# A minibinder against a DUF2190 domain

How does a small helical protein hold on to a surface built largely of strands? The site here mixes hydrophobic side chains, which favor burial, with charged residues and exposed backbone groups, which need partners if they give up their water. A binder has to serve both kinds of chemistry with side chains whose spacing is set by its helices.

Our target is a DUF2190 domain-containing protein from Betaproteobacteria: MANTLLNKNYTAGGAINPYRIVKPGSNDGEVVQAAAATDSLMGVCESVGPASGERCDIVKSGIADLEFAGVVTRGGPVTSDADGKGVAAAPAAGANVRIIGFAEVTTAPGDIAPVLIAPGTMQG

We start from this 70-residue minibinder: SEAARMAELERVSREIQALIREIEQRFPKDKDLVGLARGVGAMISKFPSPENLQSYQNIKAALEALIAAR

Predicted structure:
């Protein structure tokens, strides 16, 4: 039996670059590129990068390829930078950040690398 | 209560550790899966706040889904 990721189709509420984390857009059924570790990180856009108003498939479960802007140790929690790229979630003590999931490999800046999708919040 | 949430966090943590051992035993040649599981196990011990309970539950569910797909 094939191992399939859970994908869900959404409307891009603005242009989304390929391999970026997304958050809910302004309207029901819309997503936009994430821009902060405090955004509601809901999935990853693996596609060629939809223009505003185009349909896109978002990986909601399983393993997705994500562009990273920083080093994340394998198994480490991943959050979003200002460009929707993966960076290590490192909340200060008592602070919360949203996570998209956990790195399957140790990453370097510029990598497109696999992430286990497990959205949530991490408190330092 | 916070005590109840802490007890639940400890329970879910034990379930994650058991799941990691299951992965190691059933899929020892899948280095990516074993490495991910071990990395997650090491990472969650650094975040023991009961405020992280839902994230622990989401981790457990995500690992279970990967196992089920195999």
């Amino acid at each position: 039996m094939a191992n399939t990721l859970l994908n869900k189709n959404y409307t891009a509420g603005g242009a989304i670059n390929p391999y970026r984390i997304v958050k809910p857009g302004s309207n029901d059924g819309e997503v936009v590129q994430a821009a902060a570790a405090t955004d509601s990180l809901m999935g990853v856009c693996e596609s060629v990068g939809p223009a505003s108003g185009e349909r896109c498939d978002i990986v909601k479960s399983g393993i997705a390829d994500l562009e990273f802007a920083g080093v994340v140790t394998r198994g480490g929690p991943v959050t979003s930078d200002a460009d929707g790229k993966g960076v290590a979630a490192a909340p200060a003590a008592g602070a919360n950040v949203r996570i998209i999931g956990f790195a399957e490999v140790t990453t370097a800046p510029g990598d497109i690398a696999p992430v286990l999708i497990a959205p949530g919040t991490m408190q330092g | 209560s916070e005590a109840a949430r802490m007890a639940e966090l400890e329970r879910v943590s034990r379930e994650i550790q058991a799941l990691i051992r299951e992965i190691e035993q059933r899929f020892p040649k899948d280095k990516d899966l074993v490495g991910l599981a071990r990395g997650v196990g090491a990472m969650i011990s650094k975040f023991p706040s009961p405020e992280n309970l839902q994230s622990y539950q989401n981790i457990k569910a995500a690992l279970e889904a990967l196992i089920a797909a195999r």

All the structures and binding outcomes we discuss are computed, and none is measured. Each mutant is made from the best design so far, which we call the parent sequence, and is compared with it.

At the start, binder helices 2 and 3 lie across the target's Phe102 and Leu116, and the loop between them reaches the target's C-terminal end.

## The face of helices 2 and 3

We begin with S55F in helix 3, where the binder's serine hydrogen-bonds to the backbone of target Thr121. The replacement is predicted to be neutral, and we keep the parent sequence. The new ring rests against target Ile99, Phe102 and Met122, but the serine's bond is gone. Binder Phe47 also leaves target Pro91, and binder Ser49 loses its bond to target Gln123. The gains and losses may simply cancel.

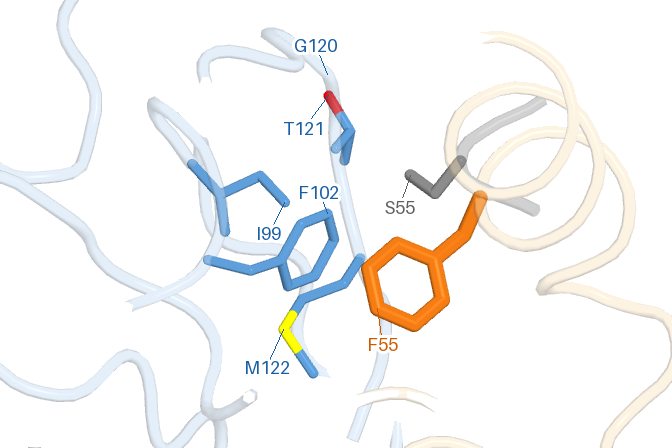
S55F near target Ile99, Phe102, Thr121 and Met122, with the old side chain in gray, the new one in orange and target residues in blue. Only one of the repeated predictions is pictured each time, with dashes for its possible hydrogen bonds; a bond that most other predictions lack is treated as absent in the text.

Next we pair V40H with L66M. Binder Val40 sits against target Phe102, and binder Leu66 against target Ile63 and Leu116. This mutant scores far below the parent sequence, and it cannot be placed reliably on the target. A larger, polar histidine may fit poorly against Phe102, though the methionine could share the blame.

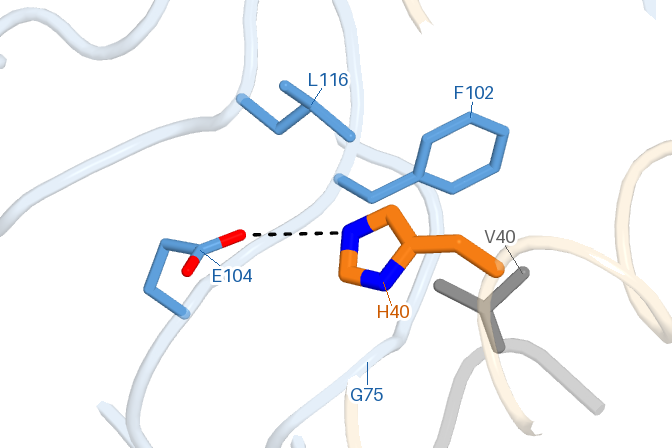
V40H with target Gly75, Phe102, Glu104 and Leu116.

Now consider D32H with E51Y. Binder Asp32 touches target Glu104, putting like charges close together, while binder Glu51 in the loop leans on target Gln123. The predicted effect is strongly negative. Histidine and tyrosine keep the same respective partners, so the contacts do not explain the drop. Removing an apparent charge repulsion is evidently no guarantee of a gain.

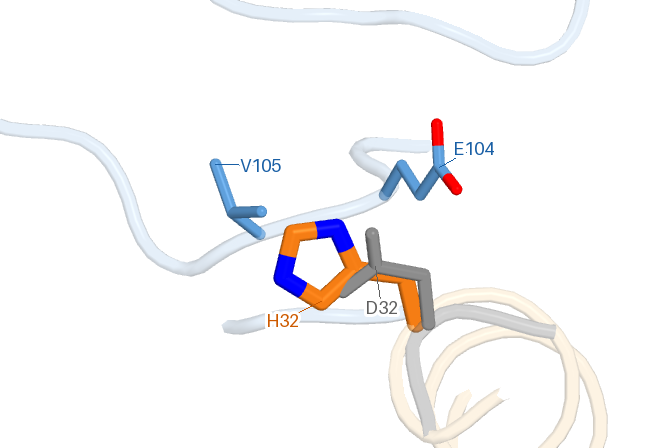
D32H beside target Glu104 and Val105.

L36A shortens a helix 2 leucine that contacts target Glu104 and Leu116. Predicted affinity is much lower. The alanine still reaches Glu104 but misses Leu116, and binder Ala62 loses touch with Leu116 too. The leucine's length probably helps both helices close around this hydrophobic residue.

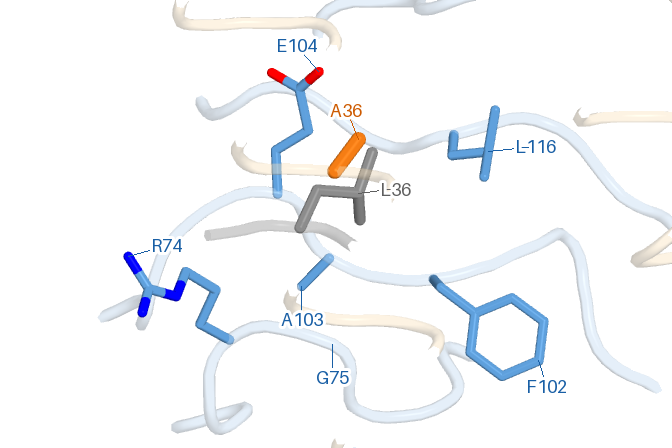
L36A with target Phe102, Glu104 and Leu116 among its neighbors.

## The loop and its flanking helices

In the binder's loop, F47L replaces a ring that touches target Pro77, Pro91, Met122 and Gly124. The mutant is predicted to bind far worse. Of those partners, leucine keeps only Met122, and binder Asn52 no longer rests on target Gln123. Contacts appear elsewhere, including a salt bridge from binder Asp32 to target Arg74, but they apparently cannot make up for the broad aromatic surface.

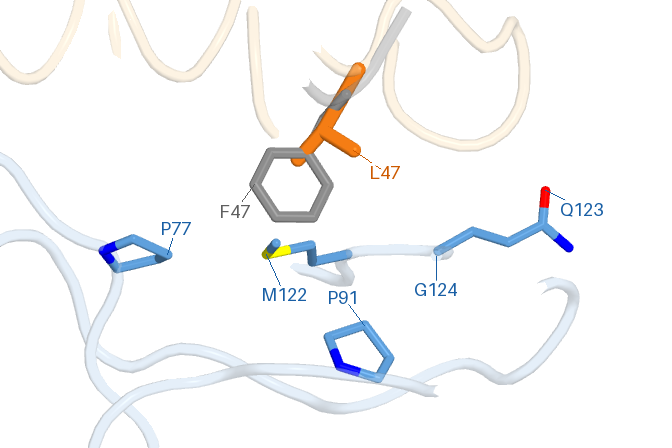
F47L with target Pro77, Pro91, Met122 and Gly124.

F47W enlarges that same ring, and comes with G39Y, at a helix 2 glycine that only grazes target Arg74 and Gly75. The pair is predicted to be strongly deleterious, with no dependable bound structure. Both replacements add bulk, and either might keep the surfaces from meeting.

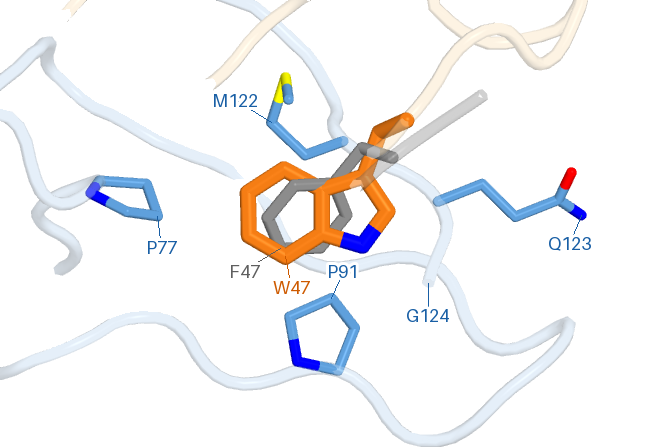
F47W with target Pro77, Pro91 and Met122.

Then come G35L and E51K. Binder Gly35 lightly brushes target Arg74, and binder Glu51 contacts target Gln123. The mutant scores far below the parent sequence, and its position on the target is uncertain. Leucine might crowd Arg74, or the charge reversal might be unfavorable, but we cannot separate the two.

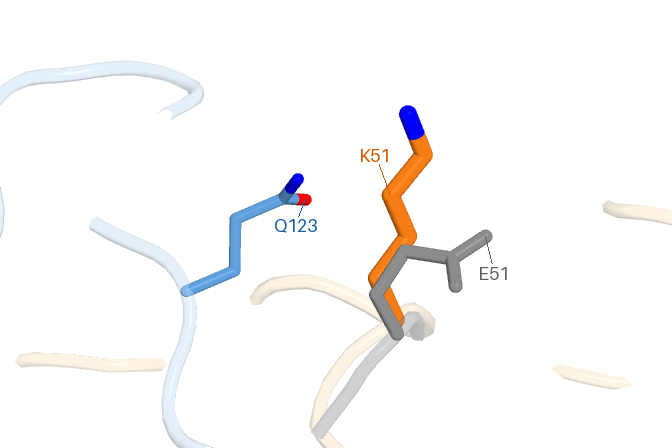
E51K beside target Gln123.

G39R returns to the binder glycine near target Arg74 and Gly75, joined by A62N, at a helix 3 alanine that lies on target Leu116. Predicted affinity is far lower, and no clear binding arrangement emerges. An arginine near another arginine is one plausible cost, and a polar amide against a leucine is another.

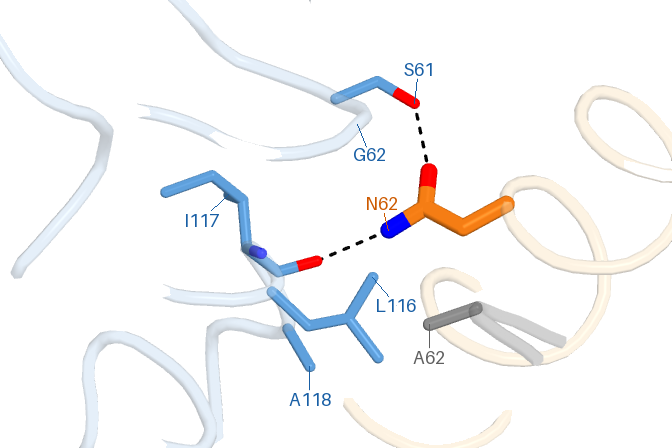
A62N with target Ser61, Leu116 and Ala118.

Take N52R with L66D. Binder Asn52 touches target Gln123 and hydrogen-bonds to its backbone, while binder Leu66 covers target Ile63 and Leu116. The predicted effect is large and negative, leaving no trustworthy complex to inspect. Burying aspartate against hydrophobic side chains is likely to be costly, and arginine may not reproduce the short asparagine's bond.

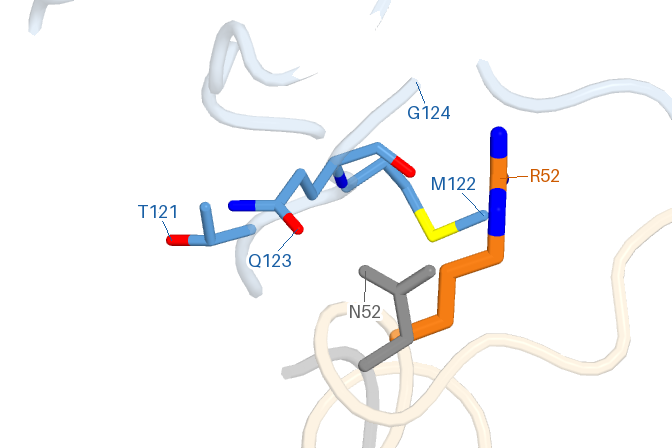
N52R, with the mutant laid onto the earlier design's pose, near target Thr121, Met122, Gln123 and Gly124.

## Around target Glu104 and the C-terminal strand

L33A and S55V alter a binder leucine that scarcely reaches target Glu104 and the serine bonded to the backbone of target Thr121. This mutant is predicted to bind worse. Ala33 remains marginal, Val55 trades the hydrogen bond for contact with target Met122, and binder Ser49 loses its bond to target Gln123. Valine may pay the same polar price as phenylalanine did while burying less surface, although L33A could also contribute.

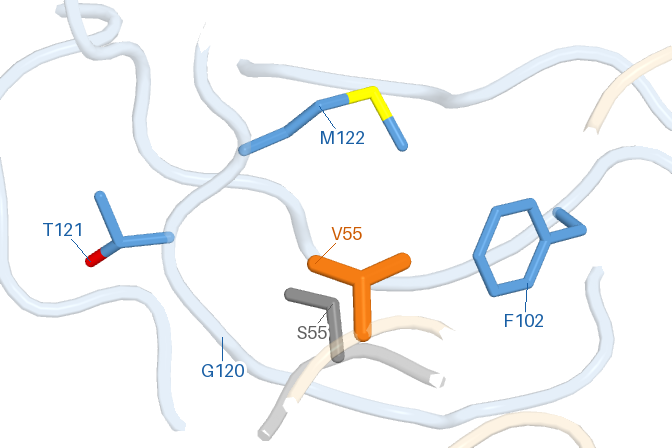
S55V with target Phe102, Thr121 and Met122.

N52L with I59V changes the binder asparagine bonded to target Gln123 and a helix 3 isoleucine resting on target Phe102. The result scores far below the parent sequence, without a well-defined docking position. Leucine's side chain cannot hydrogen-bond, and valine offers the target's ring less surface, so either loss could matter.

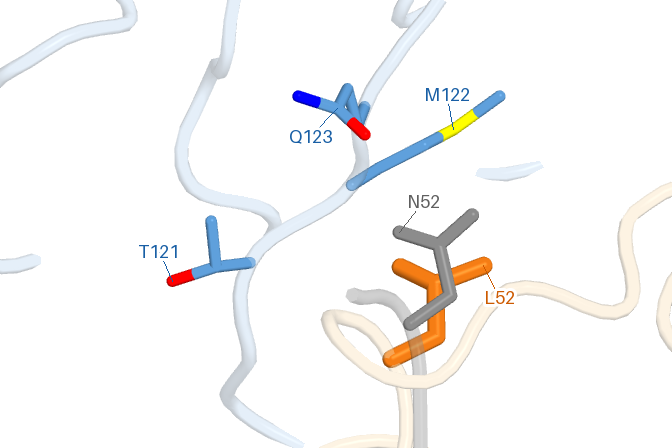
N52L beside target Thr121, Met122 and Gln123.

D32E and L33Y enlarge adjacent binder residues, the aspartate that touches target Glu104 and the leucine that just skims it. Together they are predicted to be highly deleterious. Glu32 keeps the unfavorable charge pairing but loses the close packing, and Tyr33 makes only glancing contact with target Asn3, Ile63 and Glu104. The extra size seems to bring nothing useful.

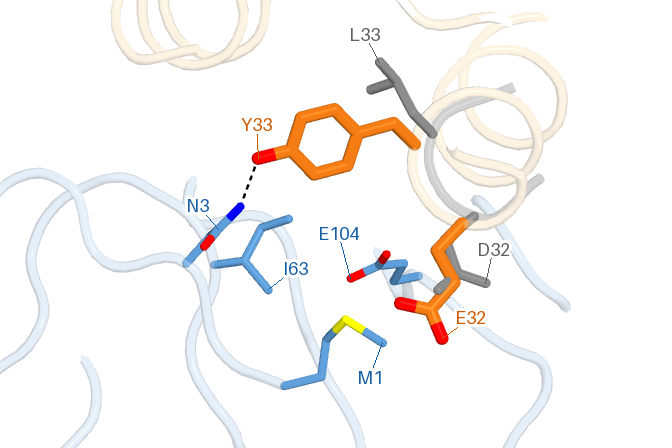
D32E and L33Y with target Met1, Asn3, Ile63 and Glu104.

Another mutant combines G39R, near target Arg74 and Gly75, with F47L, at the ring that spans the target's Pro77, Pro91 and C-terminal end. Its predicted affinity is much lower, and its placement is unresolved. Since F47L alone carries a large predicted penalty, we learn little about the arginine.

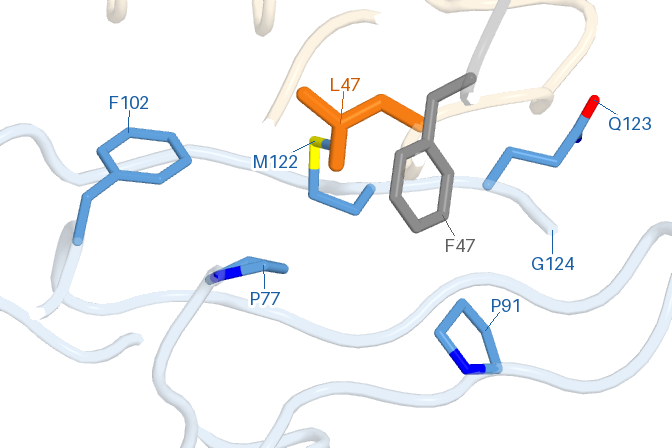
F47L, with the mutant laid onto the earlier design's pose, near target Pro77, Pro91, Phe102 and Met122.

## From target Arg74 across to Met122

G35Y replaces the binder glycine at the fringe of target Arg74, and N58L replaces a helix 3 asparagine bonded to the backbone of target Pro119. The pair is predicted to bind far worse, and the modelled complex is too uncertain to read. Crowding at position 35 would fit both mutants tried there, but losing the asparagine's hydrogen bond is also a reasonable explanation.

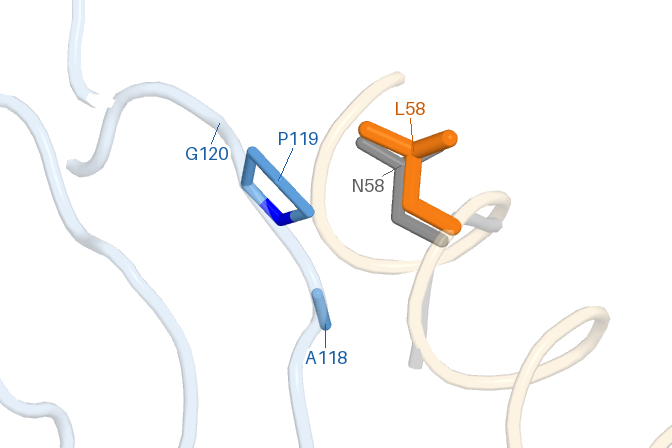
N58L with target Ala118, Pro119 and Gly120.

Next are Q17K and K31E. Binder Gln17, in helix 1, has no consistent contact with the target, and binder Lys31, in helix 2, only brushes target Arg74. The mutant scores above the parent sequence and takes its place, so both replacements carry forward. The contacts at these positions are essentially unchanged and do not explain the gain. A negative charge near Arg74 may be more favorable than a positive one, but neither replacement is tested alone.

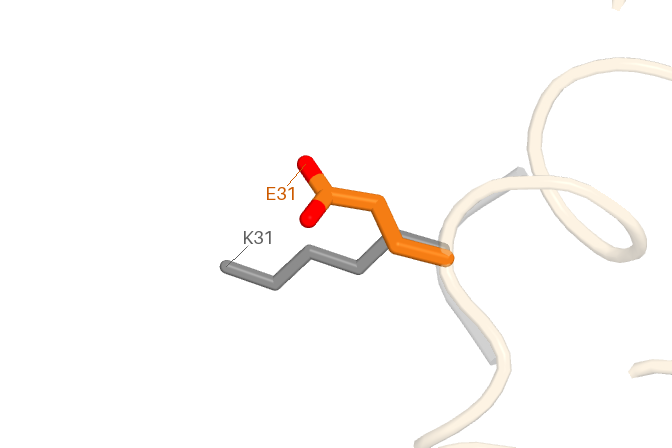
K31E, with no target residue close enough to be drawn.

On this background, M43F replaces a helix 2 methionine that contacts target Gly75, Pro77 and Phe102. The predicted effect is positive, and this mutant becomes the parent sequence. Phe43 settles against target Ile99 and Phe102, and the whole binder shifts. Its Asp32 moves away from target Glu104 and forms a salt bridge with target Arg74, which also gains a backbone hydrogen bond with binder Glu31. Binder Phe47, meanwhile, leaves target Pro77 and Pro91. The rigid ring probably suits the hydrophobic patch, and the improved charge pairing may add to the benefit.

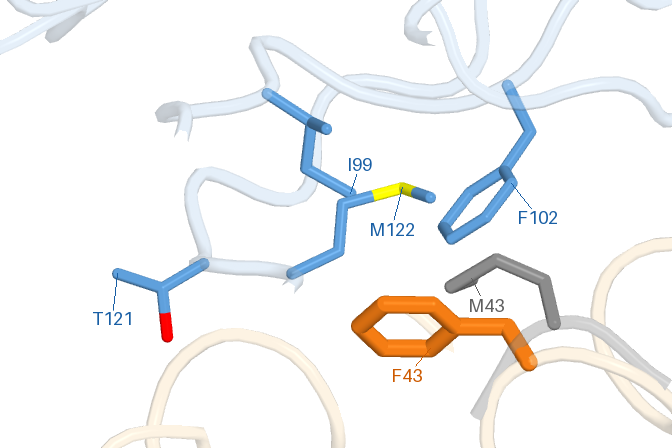
M43F, with the old binder laid onto the new pose, near target Ile99, Phe102, Thr121 and Met122.

F47E puts a charge in place of the loop's ring, which now lies against target Met122 and Gln123. Predicted affinity is lower, so the phenylalanine stays. Glutamate finds no lasting partner, and binder Glu51 and Asn52 lose hydrogen bonds to target Thr121. Binder Phe43 does gain contact with target Pro77 and Met122, and binder Asn58 bonds to the backbone of target Pro119. Even so, the ring at 47 seems to help seat the loop in this pose too.

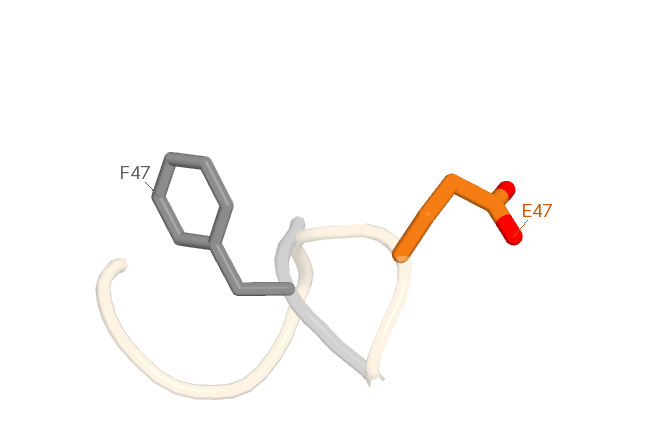
F47E, with the old binder laid onto the new pose and no target residue near enough to be drawn.

## The interface as a whole

The best design carries Q17K, K31E and M43F, and it scores far above the start, with a confidently predicted interface. Here is its sequence: SEAARMAELERVSREIKALIREIEQRFPKDEDLVGLARGVGAFISKFPSPENLQSYQNIKAALEALIAAR

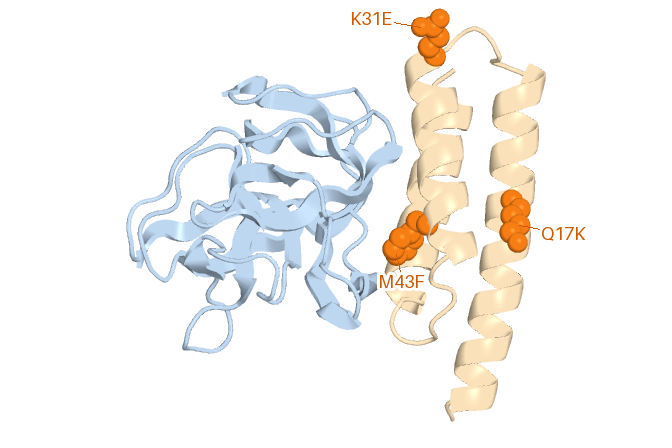
The whole final complex, with the target in pale blue, the binder in pale orange and the side chains changed by Q17K, K31E and M43F as orange spheres.

So what does this target want from a binder? The predictions favor a hydrophobic center over target Ile99, Phe102 and Leu116. On the binder, that means phenylalanine at 43 and a full-length leucine at 36, with another phenylalanine at 47 against target Met122 and Gln123. Single replacements support each of these choices. Binder Val40, Ile59, Ala62, Ala65 and Leu66 extend the nonpolar face, though their individual importance is untested.

Around this center, the predictions favor polar side chains with matching partners. The binder's acidic Glu31 and Asp32 sit by target Arg74, with Asp32 making the salt bridge. Binder Glu51 and Asn52 hydrogen-bond to target Thr121, while binder Ser55 bonds to the target backbone at Ala118, and binder Asn58 does so at Lys60 and Ile117.

The predictions argue against trimming binder Leu36 or trading the ring at 47 for leucine or glutamate. More tentatively, because the evidence comes from paired replacements, they disfavor bulk at binder Gly35 and Gly39, polar groups within the nonpolar face, and loss of the asparagines that bond to the target's backbone.